Engineer: The site on this YpoC family protein mixes aromatic and aliphatic side chains with glutamates and arginines. A nanobody has to cover the greasy parts without stranding the charges away from water or a partner.

The target sequence is: MELNIPNHMKNTLFFPESITNLNINLHNSFELNVDLTNFGYDIAAHNDIDTIKPWLSIEQYIPIVIAKWKGIEPELTQHFQQRKKTNIKQAIVQSLGLFLSMLFWMNSSPVTNLINIQDQIKELKYKPINVGERIDFIMKKPHQFHSFIQLSELFQESTKIYYKIVALQK

The starting nanobody is: QVQLQESGGGLVQAGGSLRLSCAASGSLNSTAVMGWYRQAPGKQREFVAISSRRIILYAGSVKGRFTISRDNAKNTVYLQMNSLEPEDTAVYYCNVFQDLRDYWGQGTQVTVSA

Predicted structure:
Amino acid sequence: MELNIPNHMKNTLFFPESITNLNINLHNSFELNVDLTNFGYDIAAHNDIDTIKPWLSIEQYIPIVIAKWKGIEPELTQHFQQRKKTNIKQAIVQSLGLFLSMLFWMNSSPVTNLINIQDQIKELKYKPINVGERIDFIMKKPHQFHSFIQLSELFQESTKIYYKIVALQK
Amino acid sequence: QVQLQESGGGLVQAGGSLRLSCAASGSLNSTAVMGWYRQAPGKQREFVAISSRRIILYAGSVKGRFTISRDNAKNTVYLQMNSLEPEDTAVYYCNVFQDLRDYWGQGTQVTVSA
């Protein structure tokens, strides 16, 4: 299925200017679709497609995102330690997409705007301290070790926040 | 604000050892990244070793010879430099990265004679 990428989501860090549509197979598992693309379900919801809405069932979907990050983090650590530079930007950007999905979904919201993301983050109830500036740093310097460290810390902080959210709902 | 005070530089013969220390004062949080960089004459500053609370990195040229360590109670980072070579001659700078900002020490000279 080919979906139109909304103008407010056309951030060139995630979607090169030549990419105007997102291809997604809604028969794939959630896990596979998250591996293949960032924001697939968020964009599907914008296009009024009847499919999974992770922000409405976070106990089912956020643990999968957390597990994916736990698998990625050691690979990125090894990459920086061995100075293998191939596709480090792509891996950091894909992981940042996972983080943004987790952040908005745990606030019961899809990701809707990647152009004015700082305004969207200000409205979130559950978020790491100074998350807006930390995301901006990562977006501007995605190859840097410090961006990887910030991303790793953001995931750890958000995982703790997620478990607090789940505990409060019981 | 973070202020950095370096010590331990000096002159040493090739094959020798030195230990650099850097004490950080001010508001240092647990997620601060601390490290060592160096600049040889006529060259750009290069990373030597970096320590976060979970990850330690070394430059390839120093791996196995240099060891970074931290004493969090004293807000101090150390660089143990063994098997020194003349190519290690440089000004060594302490760095703290915290709250998306770099803080730098004044540098300490390390000179390794043949």
């Amino acid at each position: 299925m080919e979906l139109n990428i909304p103008n407010h989501m056309k951030n060139t860090l995630f979607f090169p200017e030549s990419i105007t549509n997102l291809n997604i197979n809604l028969h794939n598992s959630f896990e596979l679709n998250v591996d293949l693309t960032n924001f697939g379900y968020d964009i599907a919801a914008h296009n009024d497609i009847d499919t999974i809405k992770p922000w409405l069932s976070i106990e089912q979907y956020i643990p999968i995102v957390i597990a994916k990050w736990k698998g990625i983090e050691p690979e990125l650590t090894q990459h920086f330690q061995q100075r293998k530079k191939t596709n480090i930007k792509q891996a950091i950007v894909q992981s940042l997409g996972l983080f943004l999905s987790m952040l908005f979904w745990m606030n019961s919201s899809p990701v809707t705007n990647l152009i004015n993301i700082q305004d969207q983050i200000k409205e979130l109830k559950y978020k790491p301290i100074n998350v807006g500036e930390r995301i901006d740093f990562i977006m501007k310097k995605p190859h840097q070790f410090h961006s990887f460290i910030q991303l790793s810390e953001l995931f750890q902080e958000s995982t703790k926040i997620y478990y607090k959210i789940v505990a409060l709902q019981k | 604000q973070v202020q950095l005070q370096e010590s331990g530089g000096g002159l040493v013969q090739a094959g020798g050892s030195l230990r650099l220390s850097c004490a950080a004062s001010g508001s240092l949080n647990s997620t601060a990244v601390m490290g060592w960089y160096r600049q040889a004459p006529g060259k750009q500053r290069e990373f030597v070793a970096i320590s976060s609370r979970r990850i330690i990195l070394y430059a390839g040229s120093v791996k196995g010879r240099f060891t970074i360590s931290r004493d969090n109670a004293k807000n101090t980072v150390y660089l143990q430099m063994n098997s020194l070579e003349p190519e290690d001659t440089a000004v060594y700078y302490c760095n703290v990265f915290q709250d998306l900002r770099d803080y730098w020490g004044q540098g300490t000279q390390v000179t390794v004679s043949a």

Where does it make contact?

Analyst: Every structure and binding outcome here is computed, not measured. Numbering runs sequentially along each chain, with no antibody scheme. From the binder's CDR2 loop, Ile50, Ser52, Ile55 and Leu57 cover a patch formed by target Phe145, Phe148 and Ile149. Binder Arg53 pairs with target Glu153, and Arg54 with both Glu73 and Glu153. Val33 in CDR1 touches target His146, while Phe97 and Leu100 in CDR3 meet target Phe137.

Engineer: With the binder edits I50Y, R53K and I55V, would it hold the target more firmly?

Analyst: Yes, more firmly, by prediction, and this mutant becomes the baseline. Tyr50 keeps isoleucine's contact with target Phe145 and also reaches His146, plausibly because a broad ring suits two aromatic neighbours. Lys53 retains the salt bridge to target Glu153 and adds a hydrogen bond to Gln156. The smaller Val55 trades target Phe148 and Ile149 for Thr77 and Phe145. In CDR1, Ser30 gains a hydrogen bond to target Glu153, Thr31 settles against that glutamate, and Val33 meets target Phe145. No single edit can take the credit.

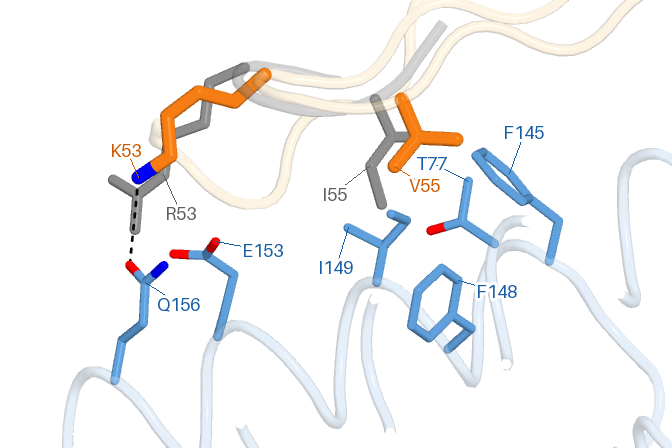
I55V and R53K near target Thr77, Phe145, Glu153 and Gln156, with old side chains gray, new ones orange and target residues blue. Each close-up shows one of several predicted models, with close polar atoms joined by dashes; the discussion ignores those that don't recur across predictions.

Engineer: Should I expect V55N, I56R and Y58T to leave binding intact, or change it?

Analyst: Expect a change, much for the worse, with no reliable placement on the target. In the baseline's CDR2, Val55 rests on target Thr77 and Phe145, Ile56 grazes target Gln81, and Tyr58 has a backbone hydrogen bond with target Arg83. Burying asparagine's polar amide against a phenyl ring may be costly.

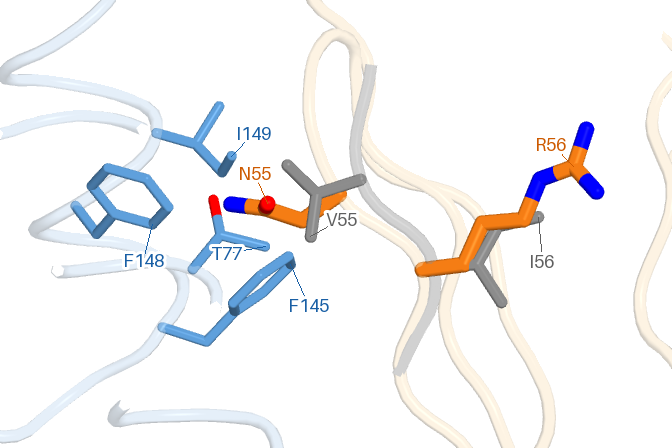
V55N and I56R overlaid on the baseline pose, near target Thr77 and Phe145.

Engineer: If we introduce R54F, V55N and F97L, should the binder improve?

Analyst: No, expect a steep decline and an uncertain pose. Phenylalanine cannot reproduce Arg54's salt bridges to target Glu73 and Glu153, or its hydrogen bond to Ser152. Binder position 55 again turns polar, and 97 loses the ring lying against target Phe137 and His146.

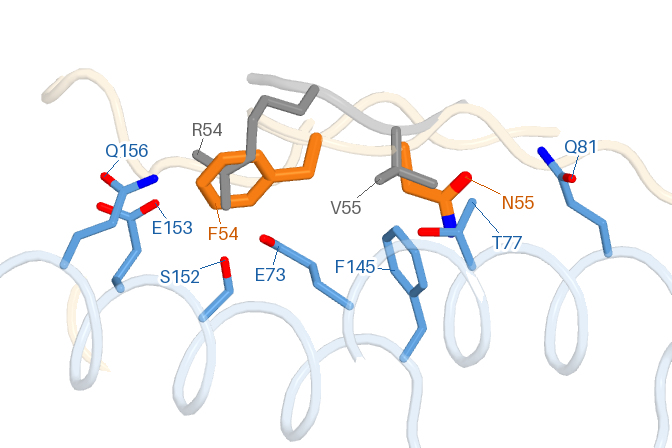
R54F and V55N overlaid on the baseline pose, near target Glu73, Phe145 and Glu153.

Engineer: Are K53R, L57F and L100I likely to harm binding?

Analyst: No, they are predicted to help, and all three carry forward into the new baseline. Phe57 keeps leucine's contacts with target Phe80 and Phe145, where ring-against-ring packing may be favorable, but leaves Gln81. Ile100 meets the same target residues as leucine: Glu133, Arg134, Phe137 and Gln150. Arg53 has no steady partner, so the gain comes despite losing lysine's salt bridge and hydrogen bond. Binder Val55 adds target Gln81 and Phe148, while framework Lys63 approaches the like-charged target Arg83.

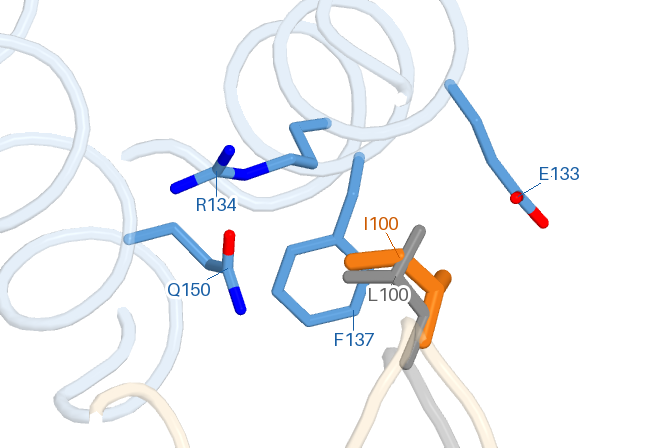
L100I beside target Glu133, Arg134, Phe137 and Gln150.

Engineer: Is the mutant with Y50F, Y58E and R101E worth synthesizing for tighter binding?

Analyst: No, it is predicted to bind far worse, with no dependable pose. Tyr50, against target Phe145 and His146, loses its hydroxyl. Binder Tyr58 only brushes target Arg83, and Arg101 in CDR3 has no stable contact, so the contacts explain little. The shift toward negative charge might matter.

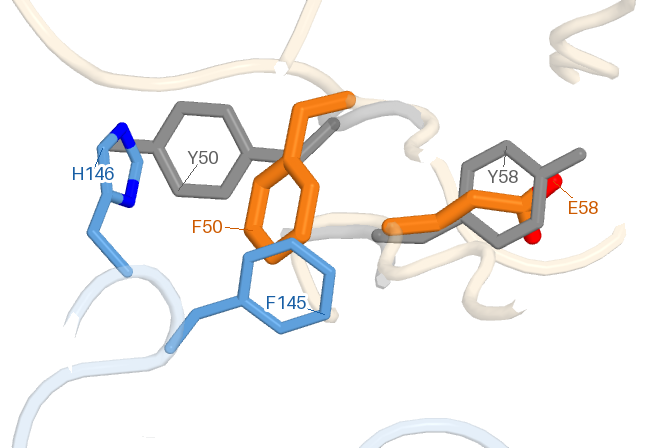
Y50F and Y58E overlaid on the baseline pose, with target Phe145 and His146.

Engineer: Would T31D, F57I and F97Y give a firmer hold?

Analyst: No, the modelled hold is far weaker and the pose unresolved. Binder Thr31 lies against target Glu153, which could repel an aspartate. Ile57 offers no ring to target Phe80 and Phe145, and Tyr97 brings a hydroxyl that may need a partner.

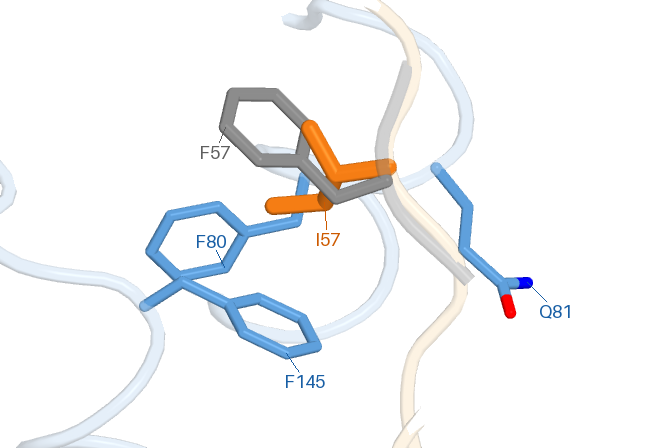
F57I overlaid on the baseline pose, near target Phe80, Gln81 and Phe145.

Engineer: Would V55S, F97I and I100V leave binding intact?

Analyst: They change it greatly for the worse in the prediction, which settles on no pose. Binder Val55 nestles among target Thr77, Gln81, Phe145, Phe148 and Ile149, a largely nonpolar setting for a serine. Both CDR3 edits also shrink side chains touching target Phe137, so lost packing is a reasonable inference.

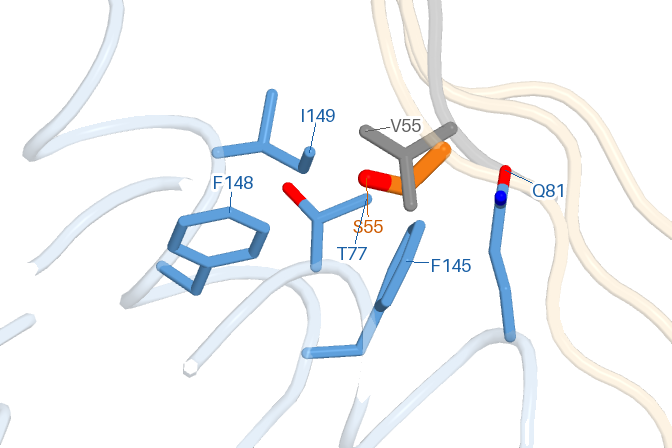
V55S overlaid on the baseline pose, among target Thr77, Phe145, Phe148 and Ile149.

Engineer: Should we expect improvement from R54H, I100Q and R101K?

Analyst: No, expect a large decline, without a trustworthy pose. Histidine is shorter than arginine and mostly neutral, so it probably cannot bridge target Glu73 and Glu153. Gln100 puts an amide where isoleucine covers target Phe137. Lys101 preserves the charge at a position lacking steady contact.

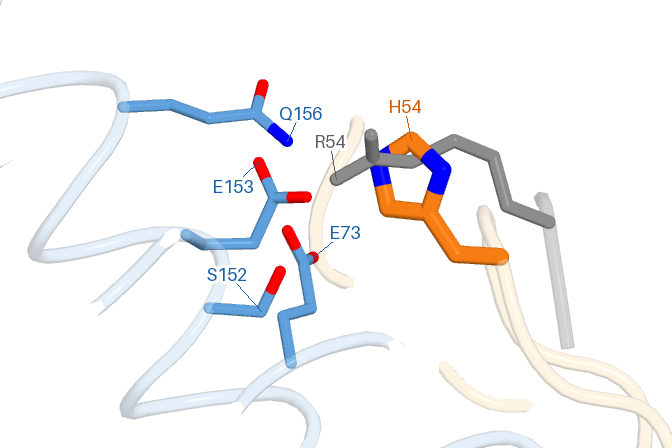
R54H overlaid on the baseline pose, near target Glu73, Ser152 and Glu153.

Engineer: Are S30Y, F57L and F97L likely to be harmful?

Analyst: Yes, severe harm is predicted, and the placement is uncertain. A bulky ring replaces the serine that hydrogen-bonds to target Glu153. The leucines stay hydrophobic but lack flat faces, perhaps fitting less well against target Phe80 and Phe145 on one side and Phe137 and His146 on the other.

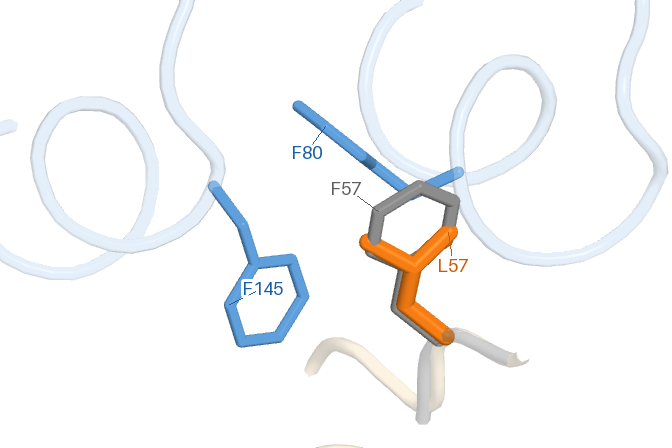
F57L beside target Phe80 and Phe145.

Engineer: For tighter binding, is it worth making S30Y, T31M and F57V?

Analyst: No, computed binding is far worse. Tyr30 only skims target Glu153, losing serine's hydrogen bond, while Met31 touches that glutamate as threonine does. Val57 still meets target Phe80 and Phe145 and adds Gln81, but binder Val55 loses target Phe148. Touching similar residues need not mean fitting them equally well.

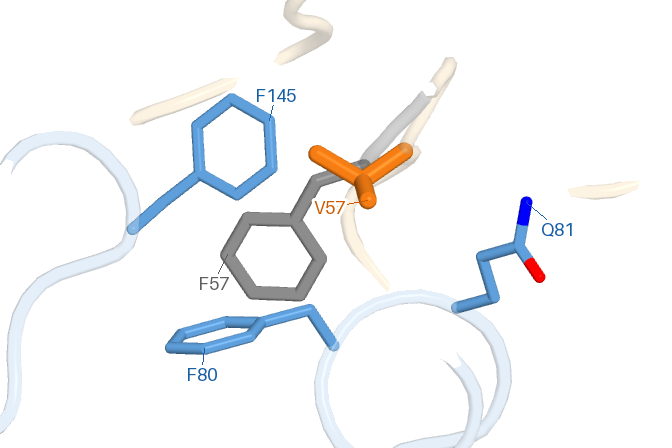
F57V beside target Phe80, Gln81 and Phe145.

Engineer: Would the binder grip more firmly with V33T, V55I and I100L?

Analyst: No, much less firmly, by a prediction that leaves the pose in doubt. Thr33 introduces a hydroxyl where valine touches target Phe145 and Ile149. The other edits restore starting residues, enlarging the side chain in that same patch and moving a branch beside target Phe137. Even conservative edits can be costly together.

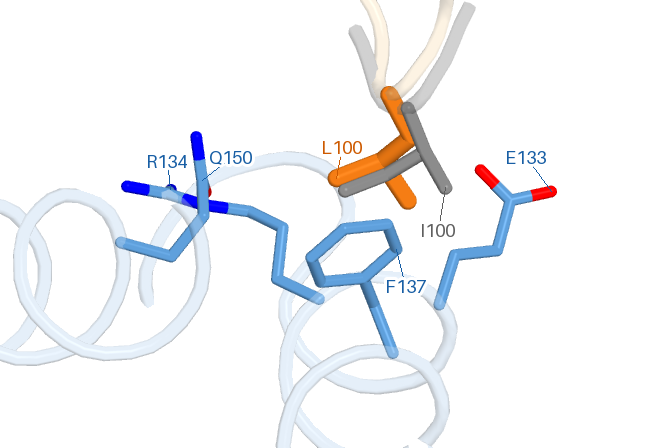
I100L beside target Glu133, Arg134, Phe137 and Gln150.

Engineer: Should S30G, F97Y and D99S preserve binding, or change it?

Analyst: Expect it to change sharply for the worse, with no clear pose. Gly30 lacks the hydroxyl that bonds to target Glu153 and may loosen CDR1. Tyr97 adds polarity where phenylalanine meets target Phe137 and His146. Binder Asp99 hardly reaches target Glu133, so its role is unclear.

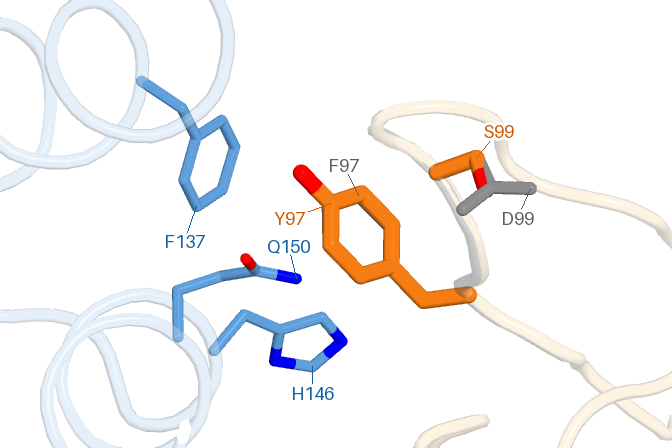
F97Y and D99S overlaid on the baseline pose, near target Phe137, His146 and Gln150.

Engineer: If we introduce T31L, Y50F and I56F, should binding improve?

Analyst: No, a large decline is expected. Leu31 still touches target Glu153, and Phe50 keeps target Phe145 and His146. However, Phe56 only grazes target Gln81, losing Ile56's backbone hydrogen bond, and binder Ser30 loses its bond to target Glu153. The bulkier side chains may push these polar groups out of alignment.

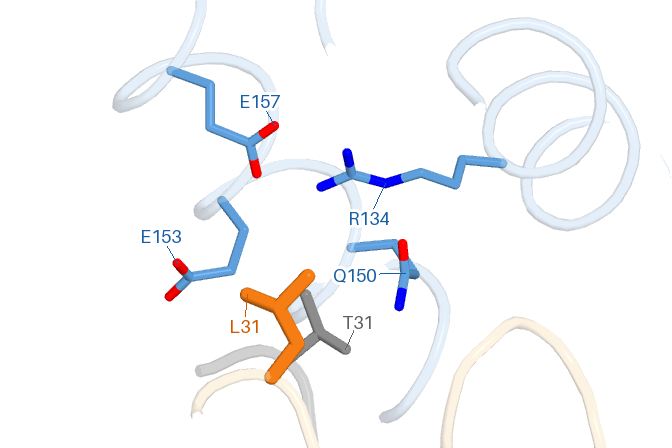
T31L near target Arg134, Gln150, Glu153 and Glu157.

Engineer: Is combining T31D, V33Y and F57L likely to hurt?

Analyst: Yes, badly, according to the prediction, and no pose is convincing. Asp31 again brings negative charge toward target Glu153. Tyr33 may crowd valine's space against target Phe145 and Ile149, while Leu57 gives up the ring beside target Phe80.

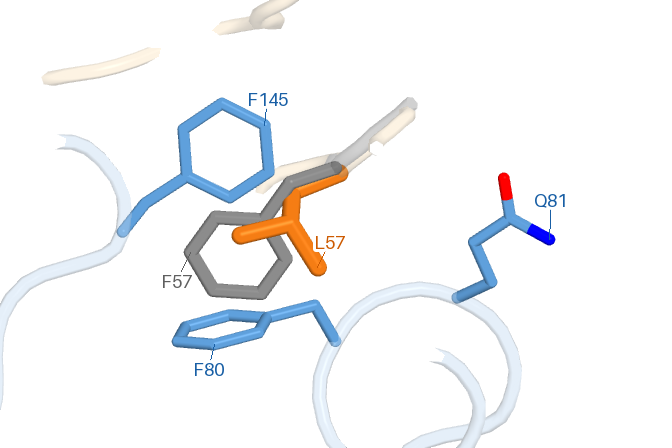
F57L overlaid on the baseline pose, near target Phe80, Gln81 and Phe145.

Engineer: Does the mutant with F57L, F97Y and R101W merit synthesis as a tighter binder?

Analyst: No, its predicted binding is much weaker and its position unsettled. It alters both phenylalanines that face the target's rings, at Phe80 and Phe145 and at Phe137 and His146. Binder Arg101 has no regular partner, so contacts cannot say what tryptophan does there.

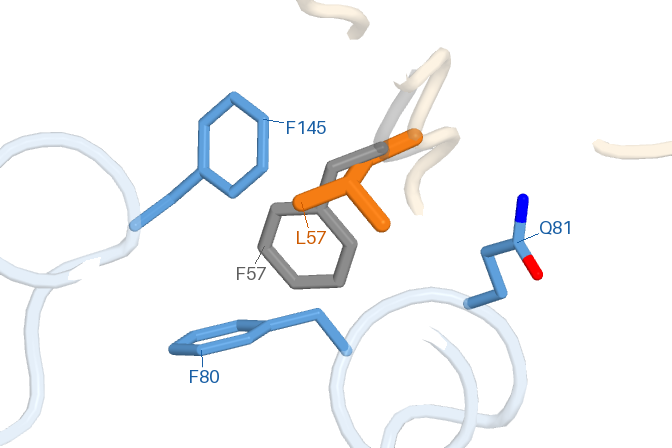
F57L with target Phe80, Gln81 and Phe145.

Engineer: Would V33D, S52W and V55F make the hold firmer?

Analyst: No, far looser as modelled, with no credible pose. All three original side chains are small and touch target Ile149. Asp33 would bring a charge onto a greasy surface, and the large rings of Trp52 and Phe55 probably lack room.

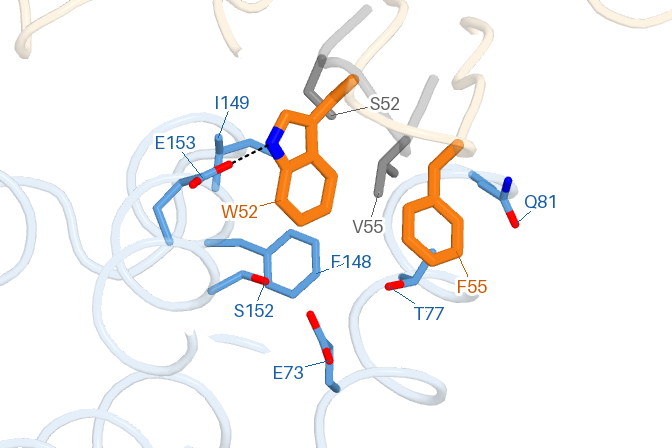
V55F and S52W near target Thr77, Phe148, Ile149 and Ser152.

Engineer: Should I expect binding to stay intact with I56V, Y58L and I100M?

Analyst: Expect it to worsen greatly, with the placement uncertain. The contacts offer no clear reason. Binder Ile56 bonds to target Gln81 through backbone, which valine could preserve, and Tyr58 scarcely meets target Arg83. Flexible Met100 might fit target Phe137 and its neighbours less snugly than isoleucine.

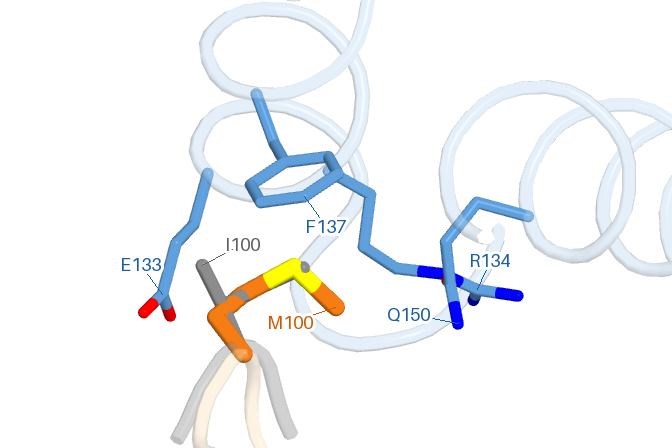
I100M beside target Glu133, Arg134, Phe137 and Gln150.

Engineer: Should V33Q, Y50K and I100V improve the binder?

Analyst: No, expect a heavy decline and no well-defined pose. Binder Val33 and Tyr50 both cover target Phe145, where an amide and a charge would probably shed water for little return. Val100 also trims a carbon from the contact around target Phe137.

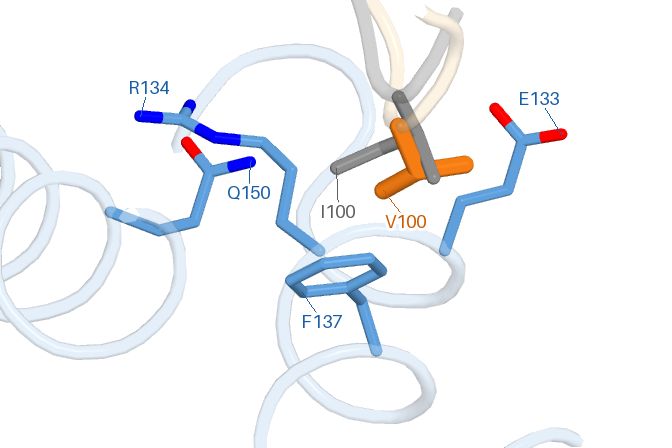
I100V beside target Glu133, Arg134, Phe137 and Gln150.

Engineer: Which design comes out best overall?

Analyst: The baseline carrying I50Y, I55V, L57F and L100I, with position 53 back at arginine. It is predicted to bind far better than the start, with a confidently modelled interface.

Its sequence is: QVQLQESGGGLVQAGGSLRLSCAASGSLNSTAVMGWYRQAPGKQREFVAYSSRRVIFYAGSVKGRFTISRDNAKNTVYLQMNSLEPEDTAVYYCNVFQDIRDYWGQGTQVTVSA

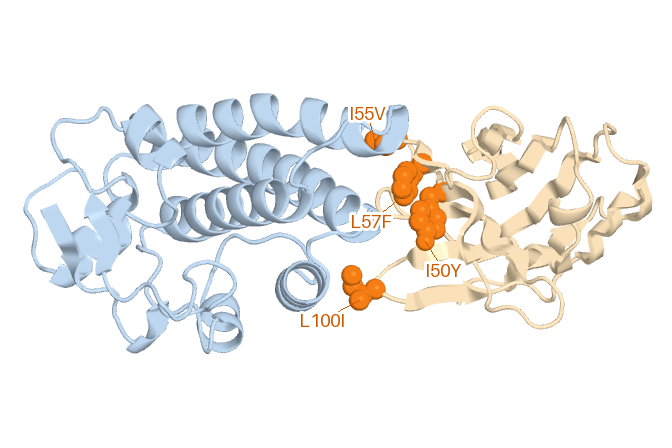
The whole final complex, with the target pale blue, the binder pale orange and side chains that differ from the start as orange spheres.

Engineer: What does this target want from a binder?

Analyst: The predictions favor closely fitted nonpolar cover around target Phe145: compact valines at binder positions 33 and 55, rings at 50 and 57, and a small Ser52 beside target Ile149. In CDR3, they favor aromatic Phe97 and branched Ile100 against target Phe137. For the acidic part, they favor a long, positive Arg54 spanning target Glu73 and Glu153, with small, polar Ser30 and Thr31 from CDR1 beside the latter. Binder position 53 needs no steady salt bridge in this design.

Because the edits come in groups, each position's preference remains an inference. The predictions argue against putting polar or oversized side chains in place of the valines, shrinking the rings, placing an acid beside target Glu153, or disturbing the hydrogen bonds to target Glu153 and Gln81.